An exposed protein surface that mixes hydrocarbon side chains with polar groups poses a double problem: a binder has to cover the greasy parts while replacing the hydrogen bonds that the polar parts make with water. Here that surface is formed by a helix, strands and loops of a glycoside hydrolase family 81 protein from Mycena, and the binder is a nanobody. All structures and rankings come from computation, and none from experiment.

Target sequence: MRFSATLAVLASVVGFATAADNRLLYQLPSSETPVSFAVAFGNACASYAPALGAGLTFRYFQVQPGNFQGQNTETQAKIFCSFQDAAGVASLFTNEVATSVGATAL

Starting nanobody: QVQLVESGGGMVQPGGSLRLSCAASGFTFDFGNDHWVRRAPGKGPEWVSTIYPFGSITSYADSVEGRFTISRDNAKNTLYLQMNSLKPEDTALYYCAKDGYGPDGIEADYWGQGTQVTVSS

Here is the predicted structure of the unmutated complex.
Amino acid sequence: MRFSATLAVLASVVGFATAADNRLLYQLPSSETPVSFAVAFGNACASYAPALGAGLTFRYFQVQPGNFQGQNTETQAKIFCSFQDAAGVASLFTNEVATSVGATAL
Amino acid sequence: QVQLVESGGGMVQPGGSLRLSCAASGFTFDFGNDHWVRRAPGKGPEWVSTIYPFGSITSYADSVEGRFTISRDNAKNTLYLQMNSLKPEDTALYYCAKDGYGPDGIEADYWGQGTQVTVSS
């Protein structure tokens, strides 16, 4: 598998750091399904007021059900949320956004 | 096992329109992010657009915003790029690309073979 080259190309295409896996593992709120959580997290990420108020623009988010072993797909997800400045430098707001929608870090 | 097949390219005059399709197979996708990327002759890849799960958020490169629209039909497992007001500089080989996923957390990114778009008089 060409993960390093593929990750570098994808990161270049969408403009986030190529050398790091920025996904964090979270427990979903008990009231959410993976589908409803992906929508809530994505919307909360893209509209995250502290980042927007700091002059950053939304860059990229990801929601992937399950833990890093592919287990617990109904109750856990790997996620991240990023913004960028005018120079294209990324900043992560994953923990803040996840907490704002009721998810718990694992 | 995962396959992406682009179609809908062709030759068109400036100001014209095309709709590209990308049929995906071999995965259950609803949570994946999908992309269009283009490569003009003699140039490296240029990101064009991204659609996020369930179509709630889309992003576009400045050069195409307002002219191109990305969409996804989850029932048909197909990604689209509607291209309007085409310009000669849009001439490129267009690829769809997909964020990978896996039960062990390994990401696998997939690219199609591309579909050619040529904008000339």
């Amino acid at each position: 598998m060409r993960f390093s080259a593929t990750l570098a190309v994808l990161a270049s295409v969408v403009g986030f750091a190529t050398a790091a896996d920025n996904r964090l593992l979270y427990q979903l709120p008990s009231s959410e399904t993976p589908v409803s959580f992906a929508v809530a997290f994505g919307n909360a990420c893209a509209s995250y007021a502290p980042a927007l108020g700091a002059g950053l623009t939304f860059r990229y988010f990801q929601v992937q059900p399950g833990n890093f072993q592919g287990q617990n797909t109904e109750t856990q997800a790997k996620i991240f949320c990023s913004f960028q400045d005018a120079a294209g430098v990324a900043s992560l707001f994953t923990n803040e956004v996840a907490t704002s929608v009721g998810a718990t870090a694992l | 096992q995962v396959q992406l097949v682009e179609s809908g390219g062709g030759m068109v005059q400036p100001g014209g329109s095309l709709r590209l399709s990308c049929a995906a197979s071999g995965f259950t996708f609803d949570f994946g992010n999908d992309h269009w990327v283009r490569r003009a002759p003699g140039k490296g890849p240029e990101w064009v657009s991204t659609i996020y799960p369930f179509g709630s958020i889309t992003s576009y490169a400045d050069s195409v915003e307002g002219r191109f629209t990305i969409s996804r039909d989850n029932a048909k497992n197909t990604l689209y790029l509607q291209m309007n007001s085409l310009k000669p500089e849009d001439t490129a080989l267009y690829y769809c690309a997909k964020d990978g996923y896996g039960p062990d957390g390994i990401e696998a990114d997939y690219w199609g073979q591309g579909t050619q778009v040529t904008v000339s008089s």

Numbering runs sequentially along each chain rather than by an antibody scheme. Each candidate carries nanobody substitutions made on the current lead, initially the starting design, and is ranked against it.

Phenylalanine 31 to methionine and asparagine 33 to threonine in CDR1, with tyrosine 52 to phenylalanine in CDR2, rank far lower. In the current lead, Phe31 rests on the target's Pro34, Val35, Ala38 and Pro65. Asn33 hydrogen-bonds to target Tyr60 and the Phe61 backbone, and Tyr52 to the target's Arg59 backbone. The candidate has no reliable predicted placement, plausibly because packing and hydrogen bonding are disturbed together.

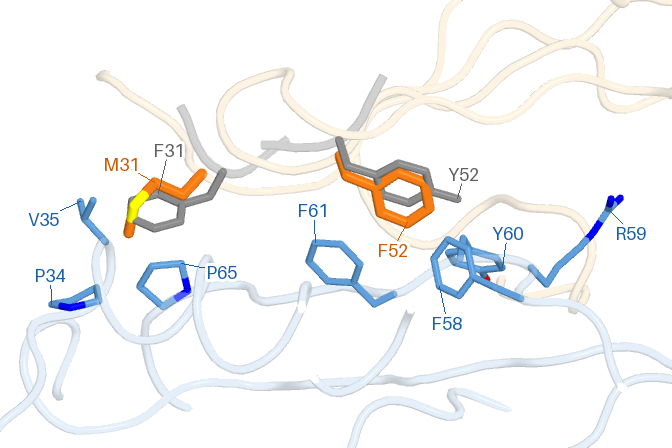
Tyrosine 52 to phenylalanine and phenylalanine 31 to methionine, with old side chains gray, new ones orange, and target residues including Val35 and Tyr60 blue. The close-ups each come from a single predicted structure, whose polar contacts are dashed; some don't hold up in repeat predictions, and the text doesn't count them.

Phenylalanine 54 to valine in CDR2 and aspartate 104 to asparagine in CDR3 rank far lower. No convincing complex emerges. Phe54 lies against Val35 and Val39 of the target helix, while Asp104 has no stable contact, so valine's shorter reach is the likelier cause.

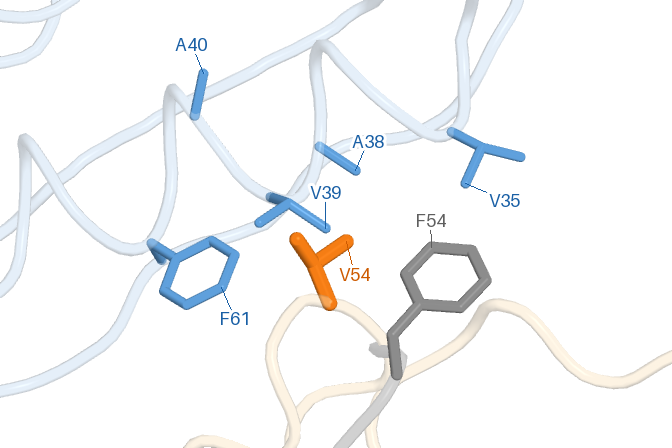
Phenylalanine 54 to valine, beside target Val35, Ala38 and Val39.

With histidine 35 to phenylalanine in CDR1, threonine 58 to lysine in CDR2 and glycine 100 to leucine in CDR3, the candidate ranks higher and becomes the current lead. His35 touches target Tyr60, whereas Phe35 also reaches target Leu10 and Val14. The pose shifts, bringing framework Pro45 against target Val9. Position 100 loses its backbone hydrogen bond to target Gln64, and position 58 has no steady partner either way. Added hydrophobic packing may help, but no substitution is tested alone.

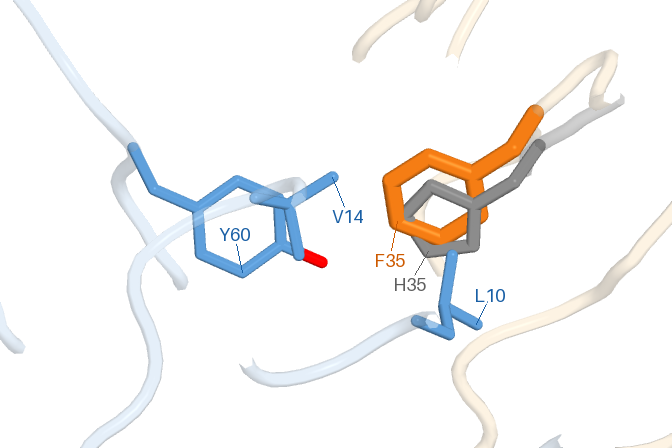
Histidine 35 to phenylalanine, with target Leu10, Val14 and Tyr60.

Serine 56 to asparagine in CDR2 and alanine 97 to phenylalanine in CDR3 rank far lower. Ser56 only grazes target Val39 and Asn43, as Ala97 does target Leu10. The candidate cannot be placed with confidence, perhaps because larger side chains lack room there.

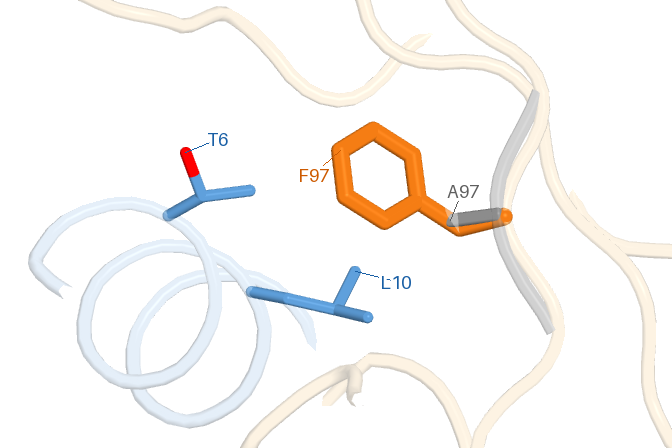
Alanine 97 to phenylalanine, near target Thr6 and Leu10.

Pairing phenylalanine 35 to methionine in CDR1 with threonine 50 to glycine in CDR2 gives a candidate that ranks far lower. Its binding mode is unresolved. Flexible methionine may substitute poorly for the ring that meets target Leu10, Val14 and Tyr60, and glycine removes a side chain that brushes that same tyrosine.

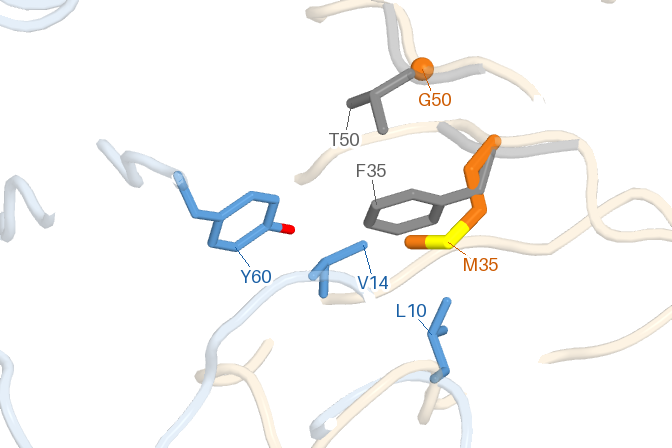
Phenylalanine 35 to methionine and threonine 50 to glycine, with target Leu10, Val14 and Tyr60.

Phenylalanine 29 to glutamate and phenylalanine 35 to histidine, both in CDR1, rank higher and are carried forward. The restored His35 gives up target Leu10 and Val14 but now hydrogen-bonds to target Tyr60 as well as lying against it. As the pose shifts, Leu100 gains a backbone hydrogen bond to target Gln64, and Pro45 leaves target Val9. Position 29 makes no stable contact before or after. Histidine's polar ring plausibly suits a tyrosine partner, but exchanges in both directions at position 35 accompany gains, so the companion substitutions may matter.

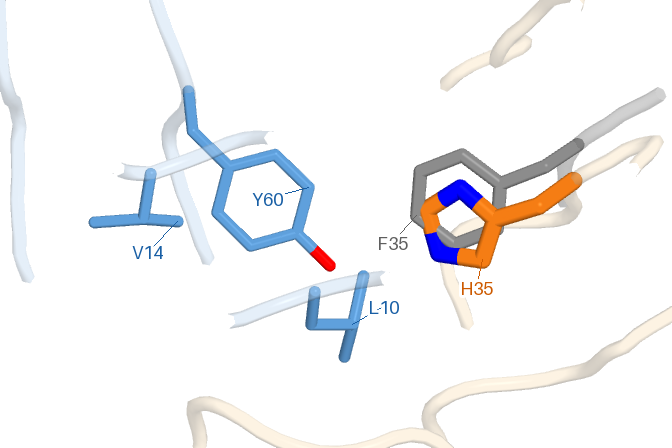
Phenylalanine 35 to histidine, with target Leu10, Val14 and Tyr60.

Aspartate 30 to glycine and glycine 32 to phenylalanine in CDR1, with tyrosine 52 to phenylalanine in CDR2, rank lower. Neither CDR1 position engages the target before or after. Tyr52 spans target Phe58, Tyr60 and Phe61, of which Phe52 keeps only Phe61. The shifted pose brings Ile57 to target Phe58, Tyr101 to target Arg23 and the Leu100 backbone to target Gln62, apparently without making up for the lost aromatic packing.

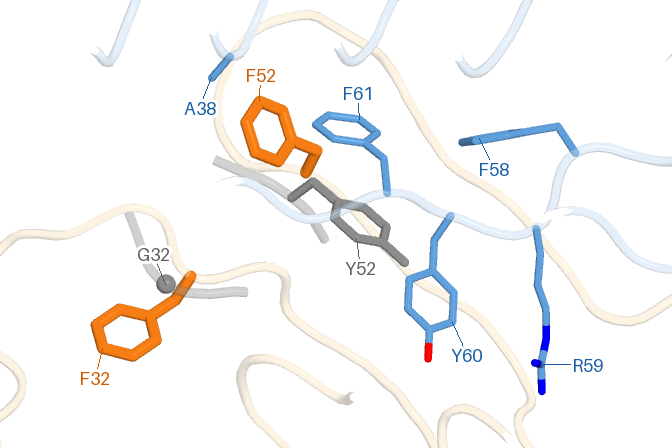
Tyrosine 52 to phenylalanine and glycine 32 to phenylalanine, near target Phe58, Tyr60 and Phe61.

In CDR3, proline 103 to tryptophan and aspartate 104 to histidine rank far lower. The Pro103 backbone hydrogen-bonds to target Arg23, and Asp104 skims target Asp21 and Arg23. The candidate finds no dependable pose. Losing proline's rigidity, or a negative charge near arginine, could be responsible.

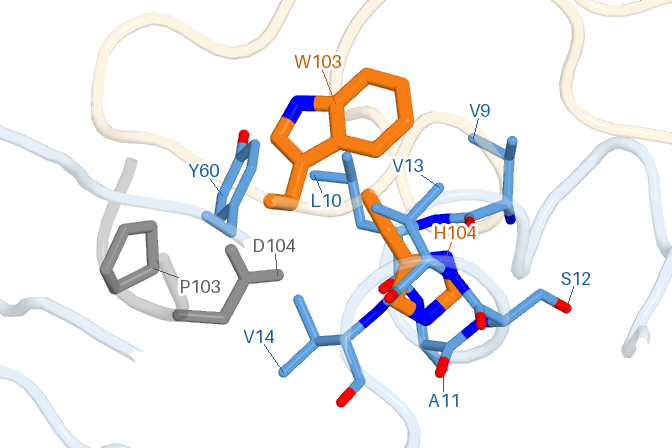
Aspartate 104 to histidine and proline 103 to tryptophan, with target Val9 through Val14 and Tyr60.

Asparagine 33 to phenylalanine in CDR1 and glycine 105 to phenylalanine in CDR3 rank far lower, leaving the complex uncertain. A phenyl ring cannot reproduce Asn33's hydrogen bonds to target Tyr60 and the Phe61 backbone. It may also be too bulky where Gly105 passes close to target Tyr60, Gln62 and Phe80.

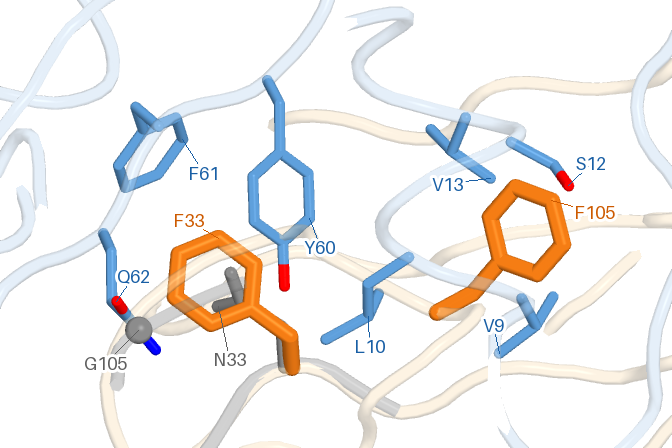
Asparagine 33 to phenylalanine and glycine 105 to phenylalanine, with target Tyr60, Phe61 and Gln62.

A candidate with tyrosine 52 to glycine in CDR2 and aspartate 99 to asparagine in CDR3 ranks far lower. It adopts a different pose, with none of position 52's packing against target Phe58, Tyr60 and Phe61. Asp99 hydrogen-bonds to target Tyr60 and Gln62, whereas Asn99 holds only Gln62. Both positions thus let go of Tyr60, which may explain the drop.

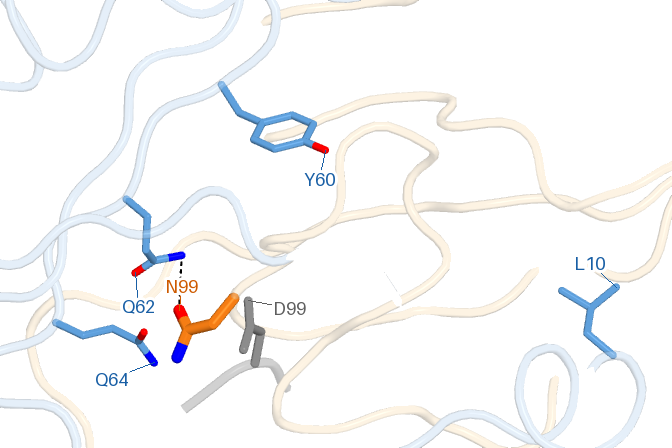
Aspartate 99 to asparagine, with target Tyr60, Gln62 and Gln64.

Glycine 32 to phenylalanine in CDR1 and isoleucine 106 to leucine in CDR3 rank higher, making this candidate the current lead. Position 32 still has no steady partner. The pose shifts, position 106 moves from target Ala11 to Ala5, and the Leu100 backbone adds a hydrogen bond to target Gln62. CDR3 may be better seated, although that bond also appears in the earlier, lower-ranking Phe32 candidate and so is not sufficient by itself.

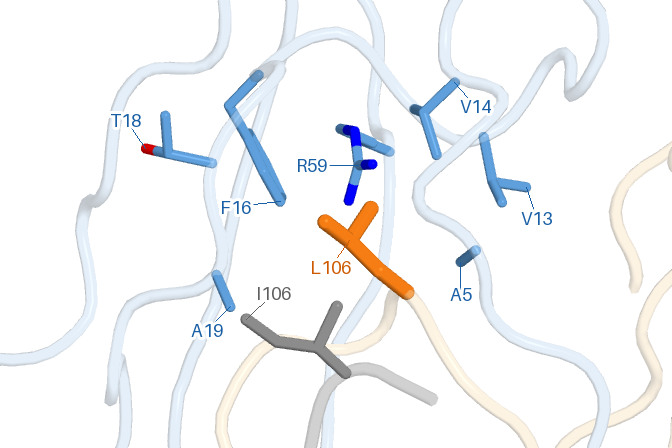
Isoleucine 106 to leucine, with target Ala5, Val13, Val14 and Phe16.

Aspartate 109 to tyrosine and tyrosine 110 to histidine, at the end of CDR3, rank far lower. Neither original residue holds the target steadily, nor does His110. In a shifted pose, Tyr109 meets target Val9 and Val13, Tyr101 meets target Gln64, and the nanobody's Asp62 forms a salt bridge with target Arg2. These added contacts do not explain the result.

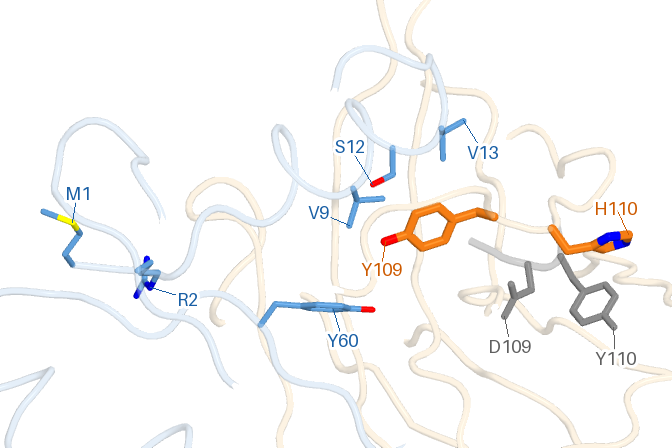
Aspartate 109 to tyrosine and tyrosine 110 to histidine, with target Arg2, Val9 and Val13.

Together, asparagine 33 to leucine in CDR1, phenylalanine 54 to methionine in CDR2 and tyrosine 110 to valine in CDR3 rank far lower. No trustworthy pose results. Leucine is close to asparagine in size but lacks the amide for bonding to target Tyr60 and Phe61, and methionine may cover target Val35 and Ala38 less well than a ring. Tyr110 has no stable contact to lose.

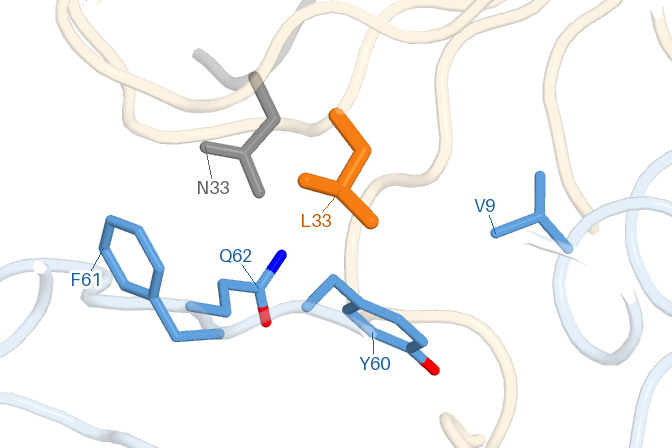
Asparagine 33 to leucine, with target Tyr60, Phe61 and Gln62.

Tyrosine 52 to tryptophan in CDR2 and aspartate 104 to serine in CDR3 rank far lower, with no clear placement. Asp104 only brushes target Ala19, Ala20, Asn22 and Phe80. Suspicion therefore falls on the larger indole, which may not fit where Tyr52 meets target Phe58, Tyr60 and Phe61.

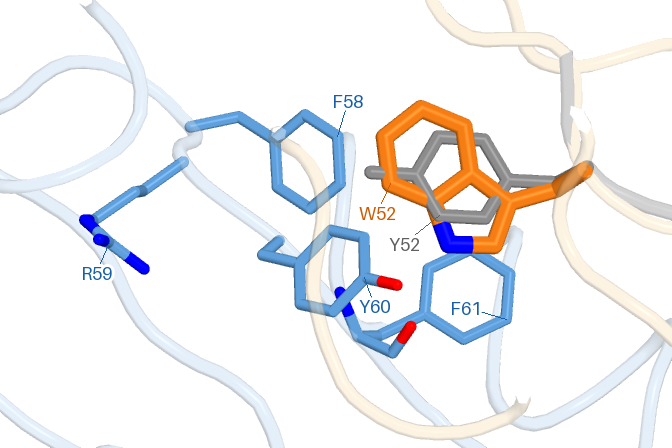
Tyrosine 52 to tryptophan, beside target Phe58 through Phe61.

Combining isoleucine 57 to valine in CDR2 with glycine 105 to isoleucine and tyrosine 110 to valine in CDR3 ranks lower. The shorter Val57 keeps target Ala46 and Phe61 but loses Gly42. Position 105 trades glancing contacts with target Tyr60 and Phe80 for others with Ala20, Asp21 and Arg23, while position 110 stays unengaged. The shifted pose brings His35 and Trp111 onto target Leu10 and Ser56 onto target Val39, but breaks Leu100's backbone bond to target Gln62. The losses seem to outweigh the gains.

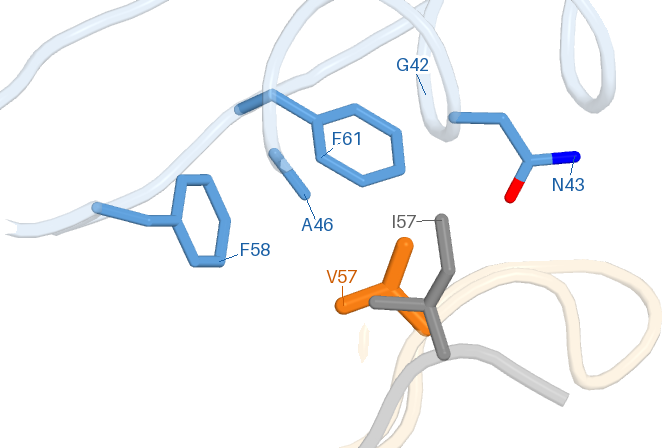
Isoleucine 57 to valine, with target Gly42, Ala46 and Phe61.

Phenylalanine 54 to leucine in CDR2 and leucine 106 to phenylalanine in CDR3 rank far lower. The model cannot settle on a complex. Both positions remain hydrophobic, which suggests that shape matters: leucine may cover too little of target Val35 and Ala38, or phenylalanine may crowd target Ala5.

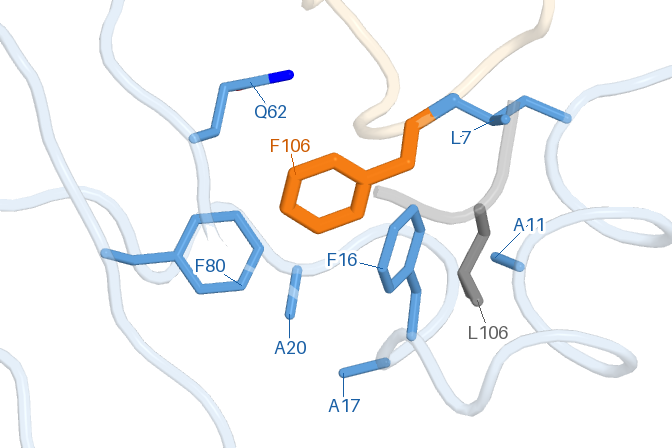
Leucine 106 to phenylalanine, with target Leu7, Ala11, Phe16 and Phe80.

With phenylalanine 54 to isoleucine in CDR2, plus tyrosine 101 to leucine and tyrosine 110 to aspartate in CDR3, the candidate ranks far lower. Position 54 slides from target Val35 and Ala38 to Val39. Leu101 packs against target Asp21 and Arg23, where Tyr101 only skims Arg23, Gln62 and Gln64, and position 110 remains without a partner. The shift adds Ile57 packing with target Phe58 and a Ser59 hydrogen bond to the target's Arg59 backbone, but Asp99 loses its bond to target Gln62. That loss and the displaced helix contact are plausible causes.

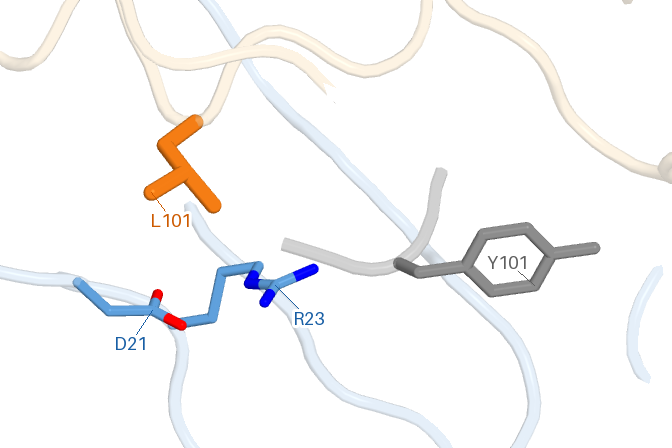
Tyrosine 101 to leucine, with target Asp21 and Arg23.

The best design overall carries phenylalanine 29 to glutamate, glycine 32 to phenylalanine, threonine 58 to lysine, glycine 100 to leucine and isoleucine 106 to leucine. It ranks far higher than the start, and its interface is confidently predicted.

Final sequence: QVQLVESGGGMVQPGGSLRLSCAASGFTEDFFNDHWVRRAPGKGPEWVSTIYPFGSIKSYADSVEGRFTISRDNAKNTLYLQMNSLKPEDTALYYCAKDLYGPDGLEADYWGQGTQVTVSS

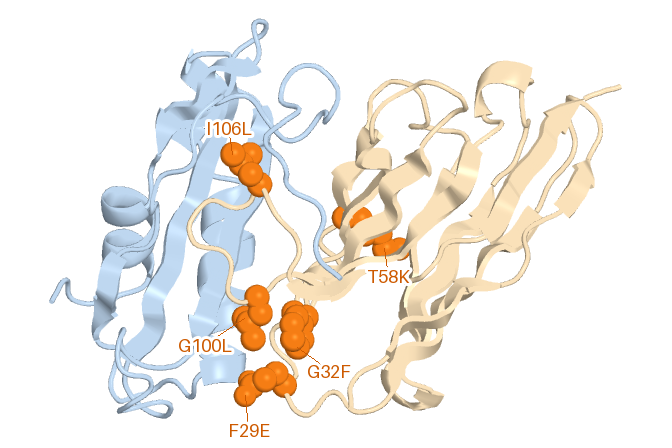
The whole final complex, with the target pale blue, the nanobody pale orange and side chains that differ from the start as orange spheres.

The predictions favor a binder that meets the target strand from Phe58 to Gln64 with polar groups and the neighboring helix with hydrophobic ones. Around target Tyr60, that means the hydrogen-bonding side chains of Asn33, His35 and Asp99 and the ring of Tyr52. Asp99 also bonds to target Gln62, and the Leu100 backbone to target Gln62 and Gln64. Along the helix, aromatic Phe31 and Phe54 cover target Val35 and Ala38, while aliphatic Ile57 reaches target Gly42 and Ala46. CDR3 completes the modelled interface, with Pro103 at target Asp21 and Asn22, Leu106 on target Ala5, and acidic Glu107 paired with target Arg2.

Because the substitutions come in groups, preferences at single positions are inferences, and direct contacts explain no benefit from Glu29, Phe32 or Lys58. Within those limits, the predictions favor keeping the polar network and the shapes of the central rings. They disfavor replacing Asn33, Tyr52 or Phe54 even with similar residues, adding bulk at Ala97 or Gly105, and assuming that residues with little contact, such as Asp104 and Tyr110, are free to change.